Biochemist: Which surface of the target, the DRBM domain-containing protein from the fungus Lactarius akahatsu, does this nanobody cover? Here are the two chains, each numbered sequentially from its first residue.
Target: MSCPVDPVRDLNNYLQGHSRGNLTTLLSWETTQQGPPHQVMHYATAKFQGQGIGYGNGLSKGMAKAMATAEALQYLRQMYPN
Starting nanobody: QVQLQESGGGLVQPGGSLRLSCAASGSISNIRRMGWYRQAPGKQRELVAAIFNSGFKLYADSVKGRFTISRDNAKNTVYLQMNSLKPEDTAVYYCTARISERAIIYWGQGTQVTVSS

The predicted pose of the binder on its target:
């Protein structure tokens, strides 16, 4: 039995535990893509309060965002430990 | 554009140490984060360590306590001190740089680190 990691859910749960304001206004993602149509690489930046704190890339926007979100969670856990 | 020059990789016994260096040149005034990713054969590329302009340092759980990232701002160079190396650390290590808030990341050429008994 496996339980897949969900970085977006984990980040939302973490922020709810530490936020004193609206969590959705503290988070944003930017995405871009590079390369020819058959070799497109997607890039994502996870931002907290306008600052890039996690970065990702992948063969889809979803993969890039998940990687960026996982890095952002590591950043927030290490910047604001319990 | 940003150019990244890596050095310091090699072959080392388990328990040994290596120090990687990465010098940044070109349009470097807006670099916000520098760091290291690694990729072992058959595995996805993973973040190892990063240092932000603020001085905040971020580490993967697997290397925390063994690896130390540092920066020499005068030389625009980051270092990765890798201690207590394990065979699981065998990978190509890539220096990376992020400028401002752009989503695009700059990569070095990679340097091989091999930890073998």
């Amino acid at each position: 039995m496996s339980c897949p990691v969900d970085p977006v859910r984990d980040l939302n749960n973490y922020l709810q535990g530490h936020s004193r304001g609206n969590l959705t206004t503290l988070l944003s993602w930017e995405t871009t893509q590079q390369g020819p149509p058959h070799q497109v690489m997607h890039y994502a930046t996870a931002k907290f309060q306008g600052q890039g704190i996690g970065y990702g890339n992948g063969l889809s926007k979803g993969m890039a965002k998940a990687m960026a979100t996982a890095e952002a969670l590591q950043y927030l856990r290490q910047m604001y430990p319990n | 554009q940003v150019q990244l020059q890596e050095s310091g990789g090699g072959l080392v016994q388990p328990g040994g140490s290596l120090r990687l260096s990465c010098a940044a040149s070109g349009s470097i005034s807006n670099i916000r984060r520098m760091g290291w990713y690694r990729q072992a054969p058959g595995k996805q590329r993973e973040l190892v360590a990063a240092i932000f302009n603020s001085g905040f340092k971020l580490y993967a759980d697997s290397v925390k306590g063994r690896f130390t990232i540092s920066r020499d701002n005068a030389k625009n160079t980051v270092y990765l001190q890798m201690n207590s190396l394990k065979p699981e650390d065998t990978a190509v290590y890539y220096c990376t740089a992020r400028i401002s808030e752009r989503a695009i990341i700059y990569w070095g050429q990679g340097t091989q680190v091999t930890v073998s008994s």

Structural biologist: It covers a face built from a helix and neighbouring strands. The helix offers the target's Met67, Glu71, Gln74, Tyr75, Gln78 and Met79; the strands offer Gln34, Tyr43, Ile53 and Tyr55. So the surface is largely aromatic and greasy, with one acidic spot at Glu71. The binder meets it with all three CDR loops and some framework. Structures and outcomes alike are computed, not measured: each effect comes from comparing the interface scores of predicted complexes. Every mutant is set against the best design so far, the baseline, and replaces it only if it is predicted to be better.

Biochemist: Start in CDR1. Is the arginine 33 to phenylalanine mutant predicted to be an improvement on the baseline?

Structural biologist: No, a large step backward is predicted. In the baseline, the binder's Arg33 packs against the target's Tyr55 and forms a salt bridge with Glu71. With Phe33, the model settles on no reliable placement. Phenylalanine has no charge to pair with Glu71, which probably matters here.

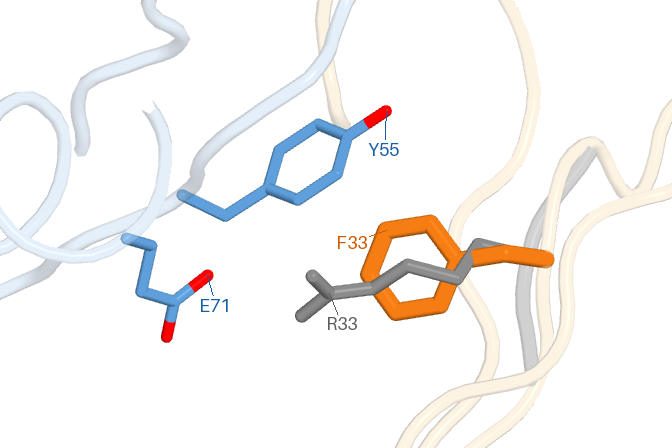
Arginine 33 to phenylalanine on the earlier design's pose, near target Tyr55 and Glu71; old side chain gray, new one orange, target residues blue. In every panel, a dashed line is a polar contact in that particular model; the text follows the consensus of the predictions, so the two can differ.

Biochemist: In CDR3, how does the glutamate 101 to lysine mutant compare with the baseline in affinity for the target?

Structural biologist: It is predicted to fall short. Glu101 has no steady contact with the target, and the Lys101 mutant yields no dependable pose. The change reverses a charge, which may play a part, but the contacts do not explain the loss.

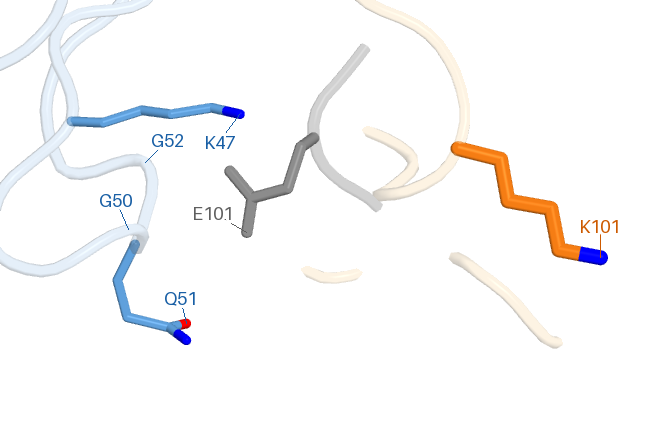
Glutamate 101 to lysine on the earlier design's pose, with target Lys47, Gly50, Gln51 and Gly52.

Biochemist: True or false: arginine 98 to phenylalanine, also in CDR3, strengthens binding to the target.

Structural biologist: False; binding is predicted to get much weaker. Arg98 lies against the target's Tyr55, while the model cannot place the Phe98 mutant with confidence. An aromatic ring might have been expected to suit a tyrosine, so the contacts alone leave this result unexplained.

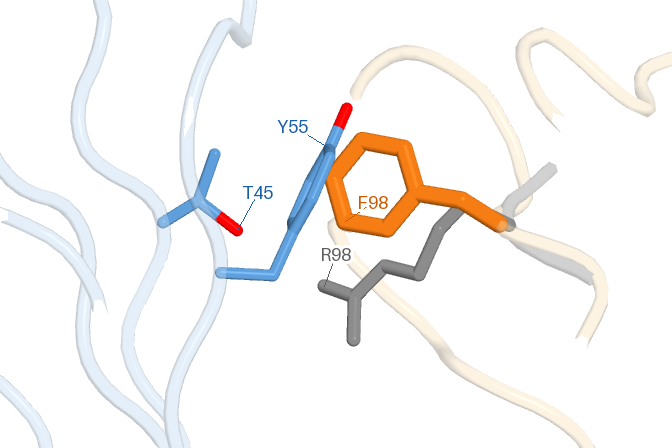
Arginine 98 to phenylalanine on the earlier design's pose, with target Thr45 and Tyr55.

Biochemist: What is the expected effect on binding of isoleucine 105 to threonine, near the end of CDR3?

Structural biologist: It is expected to enhance binding. Ile105 packs against the target's Tyr43, and Thr105 makes only marginal contact there. The gain therefore doesn't come from a visible new contact, and its cause stays open. The change is carried forward, so the baseline now has Thr105.

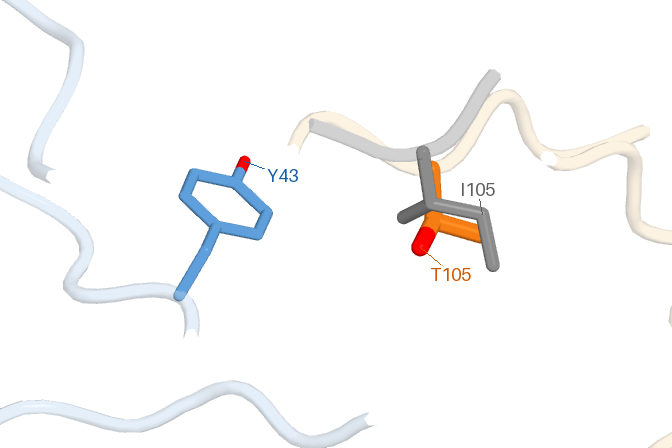
Isoleucine 105 to threonine, with target Tyr43.

Biochemist: Back to CDR1. Is the arginine 33 to histidine mutant predicted to improve on the baseline?

Structural biologist: No, it is predicted to be a large step backward. Arg33 still holds Tyr55 and the salt bridge to Glu71 in the baseline, and the His33 mutant gives no trustworthy pose. Histidine is shorter and mostly uncharged at neutral pH, so it is probably a poor stand-in for arginine opposite an acid.

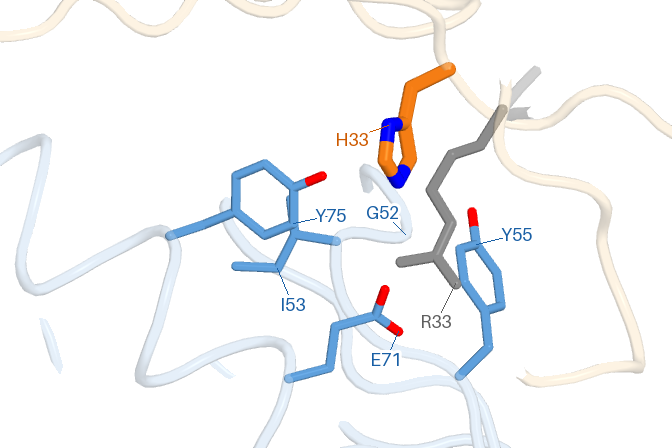
Arginine 33 to histidine, with target Gly52, Ile53, Tyr55, Glu71 and Tyr75.

Biochemist: Now CDR2. How does the phenylalanine 56 to tyrosine mutant compare with the baseline in affinity?

Structural biologist: It is predicted to fall short. Phe56 nestles among the target's Tyr75, Gln78 and Met79. In the mutant the binder adopts a different pose, where Tyr56 touches Val5, Asp10 and Leu73 and hydrogen-bonds to Asp10. The added hydroxyl makes the ring more polar, which may favor that other arrangement. The baseline stands.

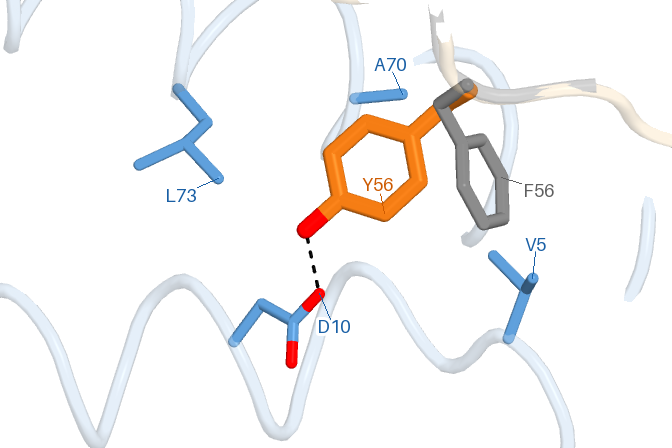
Phenylalanine 56 to tyrosine, the old binder laid onto the new pose, with target Val5, Asp10, Ala70 and Leu73.

Biochemist: True or false: phenylalanine 56 to asparagine strengthens binding.

Structural biologist: False; binding is predicted to get much weaker. The baseline's Phe56 contacts with Tyr75, Gln78 and Met79 have no reliable replacement, because no clear pose emerges for Asn56. Asparagine is small and polar, so it likely fills this greasy site poorly.

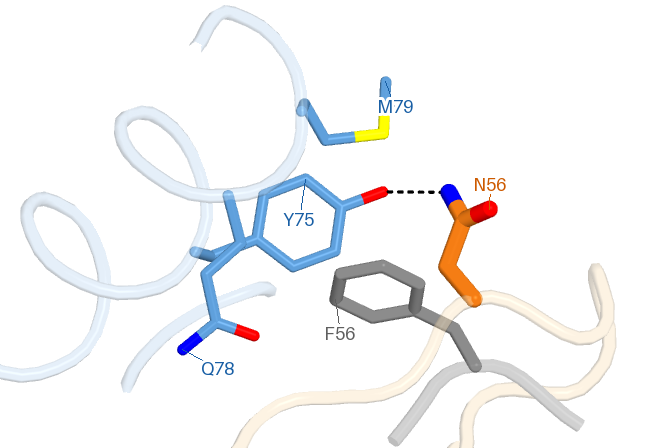
Phenylalanine 56 to asparagine, with target Tyr75, Gln78 and Met79.

Biochemist: And what is the expected effect of arginine 33 to methionine?

Structural biologist: It is expected to diminish binding, by a large margin. The partners at stake are again the target's Tyr55 and Glu71, and the Met33 mutant has no well-defined pose. Methionine is long and flexible but uncharged, so it cannot form the salt bridge, the likely weakness.

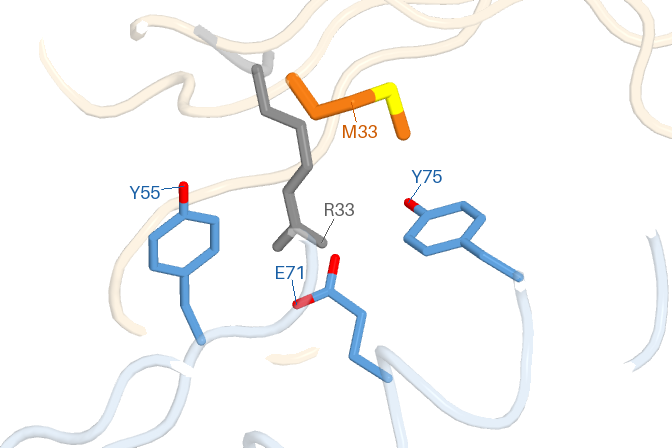
Arginine 33 to methionine, with target Tyr55, Glu71 and Tyr75.

Biochemist: At the end of CDR2, is the tyrosine 59 to serine mutant predicted to be an improvement on the baseline?

Structural biologist: No, a large step backward is predicted. Tyr59 uses its backbone, not its side chain, to hydrogen-bond to the target's Gln78. Serine has a backbone too, yet its mutant finds no firm pose. The much smaller side chain may be to blame, though the contacts don't show how.

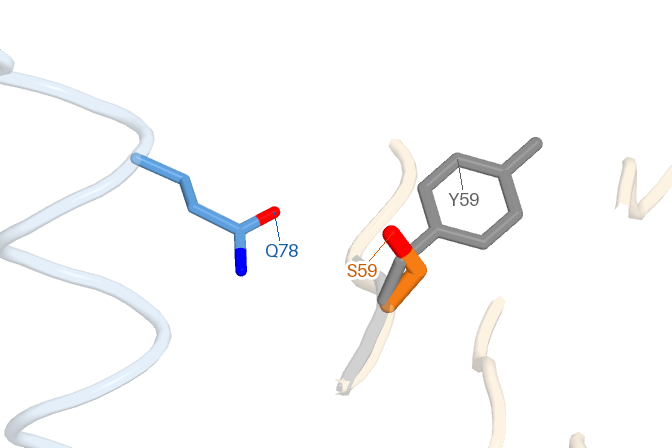
Tyrosine 59 to serine on the earlier design's pose, with target Gln78.

Biochemist: Next, three CDR2 changes together: phenylalanine 52 to tryptophan, phenylalanine 56 to tyrosine and lysine 57 to phenylalanine. How does this mutant compare in affinity?

Structural biologist: It is predicted to fall short of the baseline. Phe52 normally packs on Ile53 and Tyr75, Phe56 on Tyr75, Gln78 and Met79, and Lys57 only grazes Gln78. The mutant takes a different pose: Trp52 meets Ala70, Glu71 and Gln74; Tyr56 meets Val5, Pro7, Asp10, Ala70, Leu73 and Gln74, with a hydrogen bond to Asp10; Phe57 meets Val5. More bulk and more contacts do not rescue it, and the blame cannot be divided among the three.

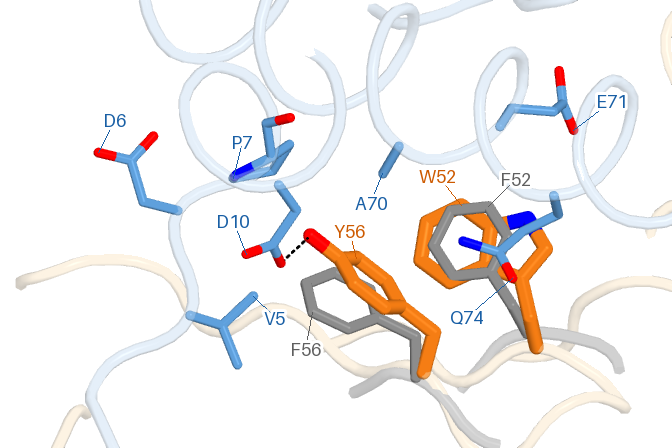
Phenylalanine 56 to tyrosine and phenylalanine 52 to tryptophan, the old binder laid onto the new pose, with target Val5, Asp6, Pro7, Asp10, Ala70, Glu71 and Gln74.

Biochemist: True or false: alanine 103 to methionine, in CDR3, strengthens binding.

Structural biologist: True, binding is predicted to improve. Ala103 reaches only the target's Thr32 in the current baseline; Met103 packs on Glu30, Thr31, Thr32 and Thr45. The longer side chain probably covers more of the strand surface. This change is kept, so the baseline now carries Met103 and Thr105.

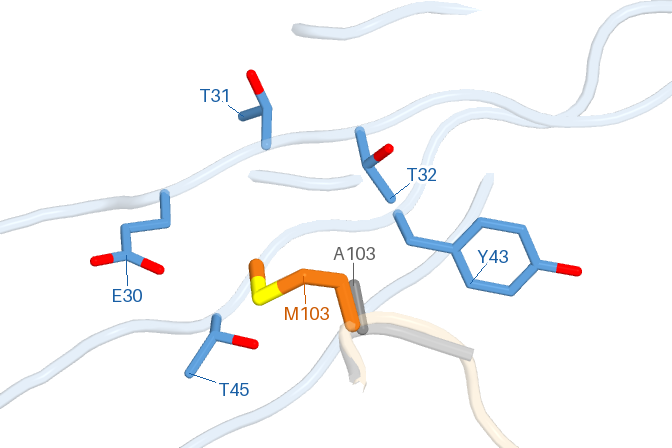
Alanine 103 to methionine, with target Glu30, Thr31, Thr32, Tyr43 and Thr45.

Biochemist: What is the expected effect of phenylalanine 56 to threonine?

Structural biologist: It is expected to diminish binding greatly. Phe56 still sits on Tyr75, Gln78 and Met79, and the Thr56 mutant comes out without a settled pose. Threonine is smaller and more polar than phenylalanine, and likely gives up much of that packing.

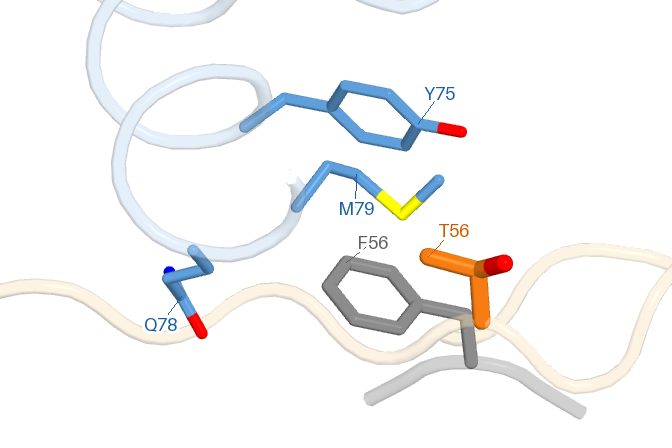
Phenylalanine 56 to threonine, with target Tyr75, Gln78 and Met79.

Biochemist: Is the arginine 98 to leucine mutant predicted to improve on the baseline?

Structural biologist: No, it is predicted to be a large step backward. In this baseline Arg98 hydrogen-bonds to the target's Thr45 as well as packing on Tyr55. The Leu98 mutant cannot be placed reliably. Leucine's side chain cannot hydrogen-bond, which may be part of the cost.

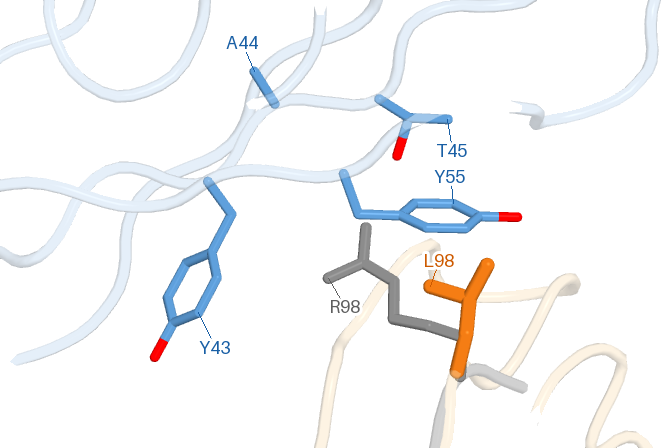
Arginine 98 to leucine on the earlier design's pose, with target Tyr43, Ala44, Thr45 and Tyr55.

Biochemist: How does the tyrosine 59 to histidine mutant compare with the baseline in affinity?

Structural biologist: It is predicted to match it closely. His59 keeps the backbone hydrogen bond to Gln78, and the binder's Tyr37 gains some packing on Glu71. Since the main contact here belongs to the backbone, a change of ring probably matters little. The baseline is unchanged.

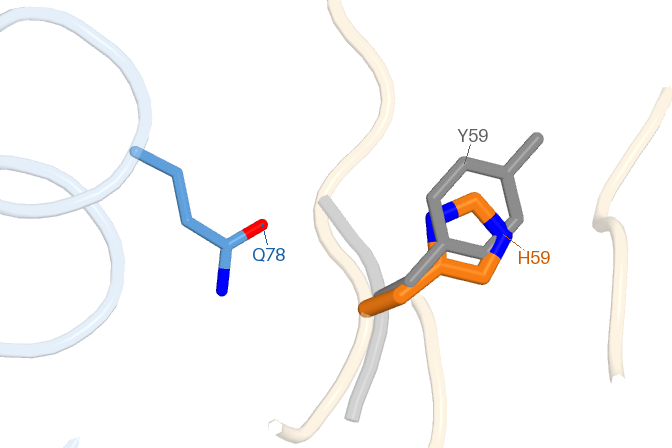
Tyrosine 59 to histidine, with target Gln78.

Biochemist: True or false: tyrosine 59 to arginine strengthens binding.

Structural biologist: False; binding is predicted to be essentially unchanged. Arg59 also keeps the backbone hydrogen bond to Gln78, while the neighbouring Leu58 loses its packing on Gln74. A large side chain, even a charged one, seems tolerable here. The baseline stays as it was.

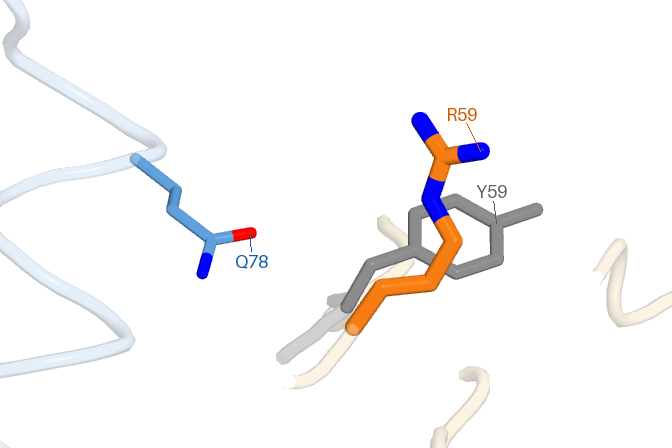
Tyrosine 59 to arginine, with target Gln78.

Biochemist: What is the expected effect of arginine 98 to lysine?

Structural biologist: It is expected to diminish binding, again by a large margin. Arg98 has its hydrogen bond to Thr45 and its packing on Tyr55; the Lys98 mutant has no convincing pose. Lysine keeps the positive charge, so charge alone evidently does not satisfy the model at this position.

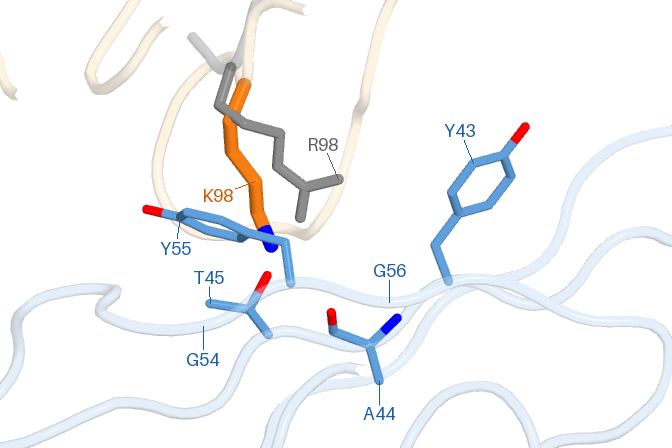
Arginine 98 to lysine on the earlier design's pose, with target Tyr43, Ala44, Thr45, Gly54, Tyr55 and Gly56.

Biochemist: In CDR2, is the leucine 58 to valine mutant predicted to be an improvement?

Structural biologist: No, a large step backward is predicted. Leu58 packs on the target's Gln74 and Gln78, and the Val58 mutant lacks a confident placement. Valine is slightly smaller, so it may fill the site less well, but the contacts hardly account for so large a drop.

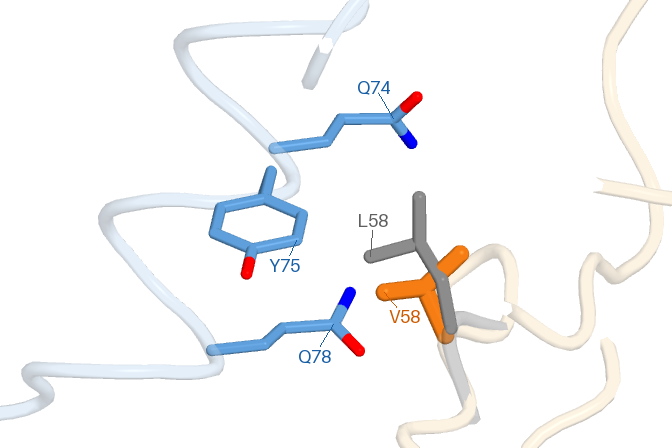
Leucine 58 to valine on the earlier design's pose, with target Gln74, Tyr75 and Gln78.

Biochemist: Another triple mutant: phenylalanine 52 to tyrosine, leucine 58 to isoleucine and arginine 98 to lysine. How does it compare with the baseline in affinity?

Structural biologist: It is predicted to outperform the baseline by a wide margin. Tyr52 keeps Phe52's packing on Ile53 and Tyr75, and its side chain adds hydrogen bonds to Glu71 and to the backbone of Ile53. Ile58 packs on Tyr75 and Gln78, where Leu58 had Gln74 and Gln78. Lys98 keeps Tyr55 but loses the bond to Thr45. Elsewhere, the binder's Arg32 gains Tyr55, Leu47 gains Gln74 and Trp107 gains Asn57. The new polar contacts of Tyr52 probably help, but the changes come together, so the credit cannot be assigned. Lysine 98 alone is predicted to be harmful, so its effect seems to depend on its companions. All three are carried forward.

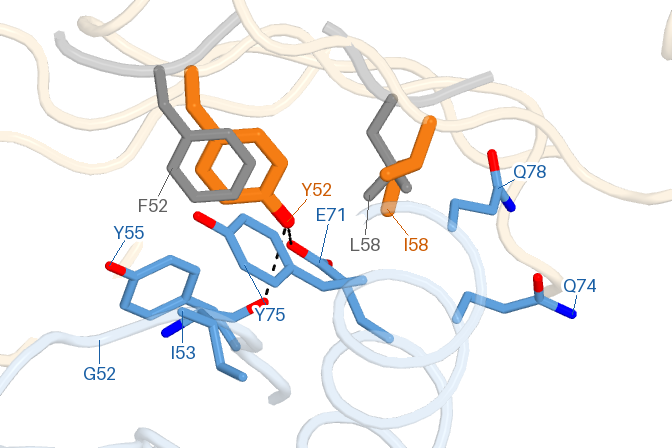
Phenylalanine 52 to tyrosine and leucine 58 to isoleucine, with target Gly52, Ile53, Tyr55, Glu71, Gln74, Tyr75 and Gln78.

Biochemist: Which design is the best overall, then?

Structural biologist: This last one, with Tyr52, Ile58, Lys98, Met103 and Thr105. It is predicted to be far better than the start, though whether it really binds is unknown.
Final nanobody: QVQLQESGGGLVQPGGSLRLSCAASGSISNIRRMGWYRQAPGKQRELVAAIYNSGFKIYADSVKGRFTISRDNAKNTVYLQMNSLKPEDTAVYYCTAKISERMITYWGQGTQVTVSS

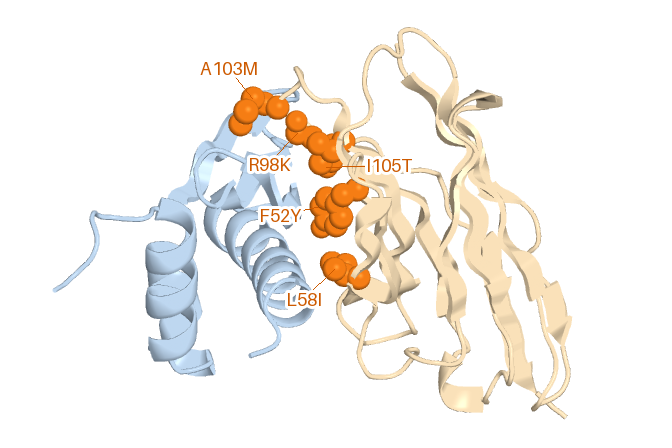
The whole final complex, target pale blue and binder pale orange, with the side chains that differ from the start as orange spheres.

Biochemist: So what does this target want from a binder?

Structural biologist: The predictions favor arginine at 33, facing Glu71 and Tyr55; phenylalanine, histidine and methionine all fail there. Position 56 wants phenylalanine against Tyr75, Gln78 and Met79: small polar residues lose the pose, and tyrosine shifts it. Position 58 favors a full-sized greasy side chain, leucine or, in company, isoleucine, rather than valine. Position 59 accepts tyrosine, histidine or arginine, but not serine. At 103, a long, greasy methionine suits the strands, and at 105 threonine is preferred to isoleucine for reasons the contacts don't reveal.

Two lessons stay tentative. Tyrosine at 52 looks promising beside Ile53, Tyr75 and Glu71, but is seen only in combination. At 98, arginine is the safer choice, with lysine favored only alongside Tyr52 and Ile58. Finally, avoid lysine at 101, and don't assume that extra bulk in CDR2 helps: a pose with more contacts can still be predicted to bind less well.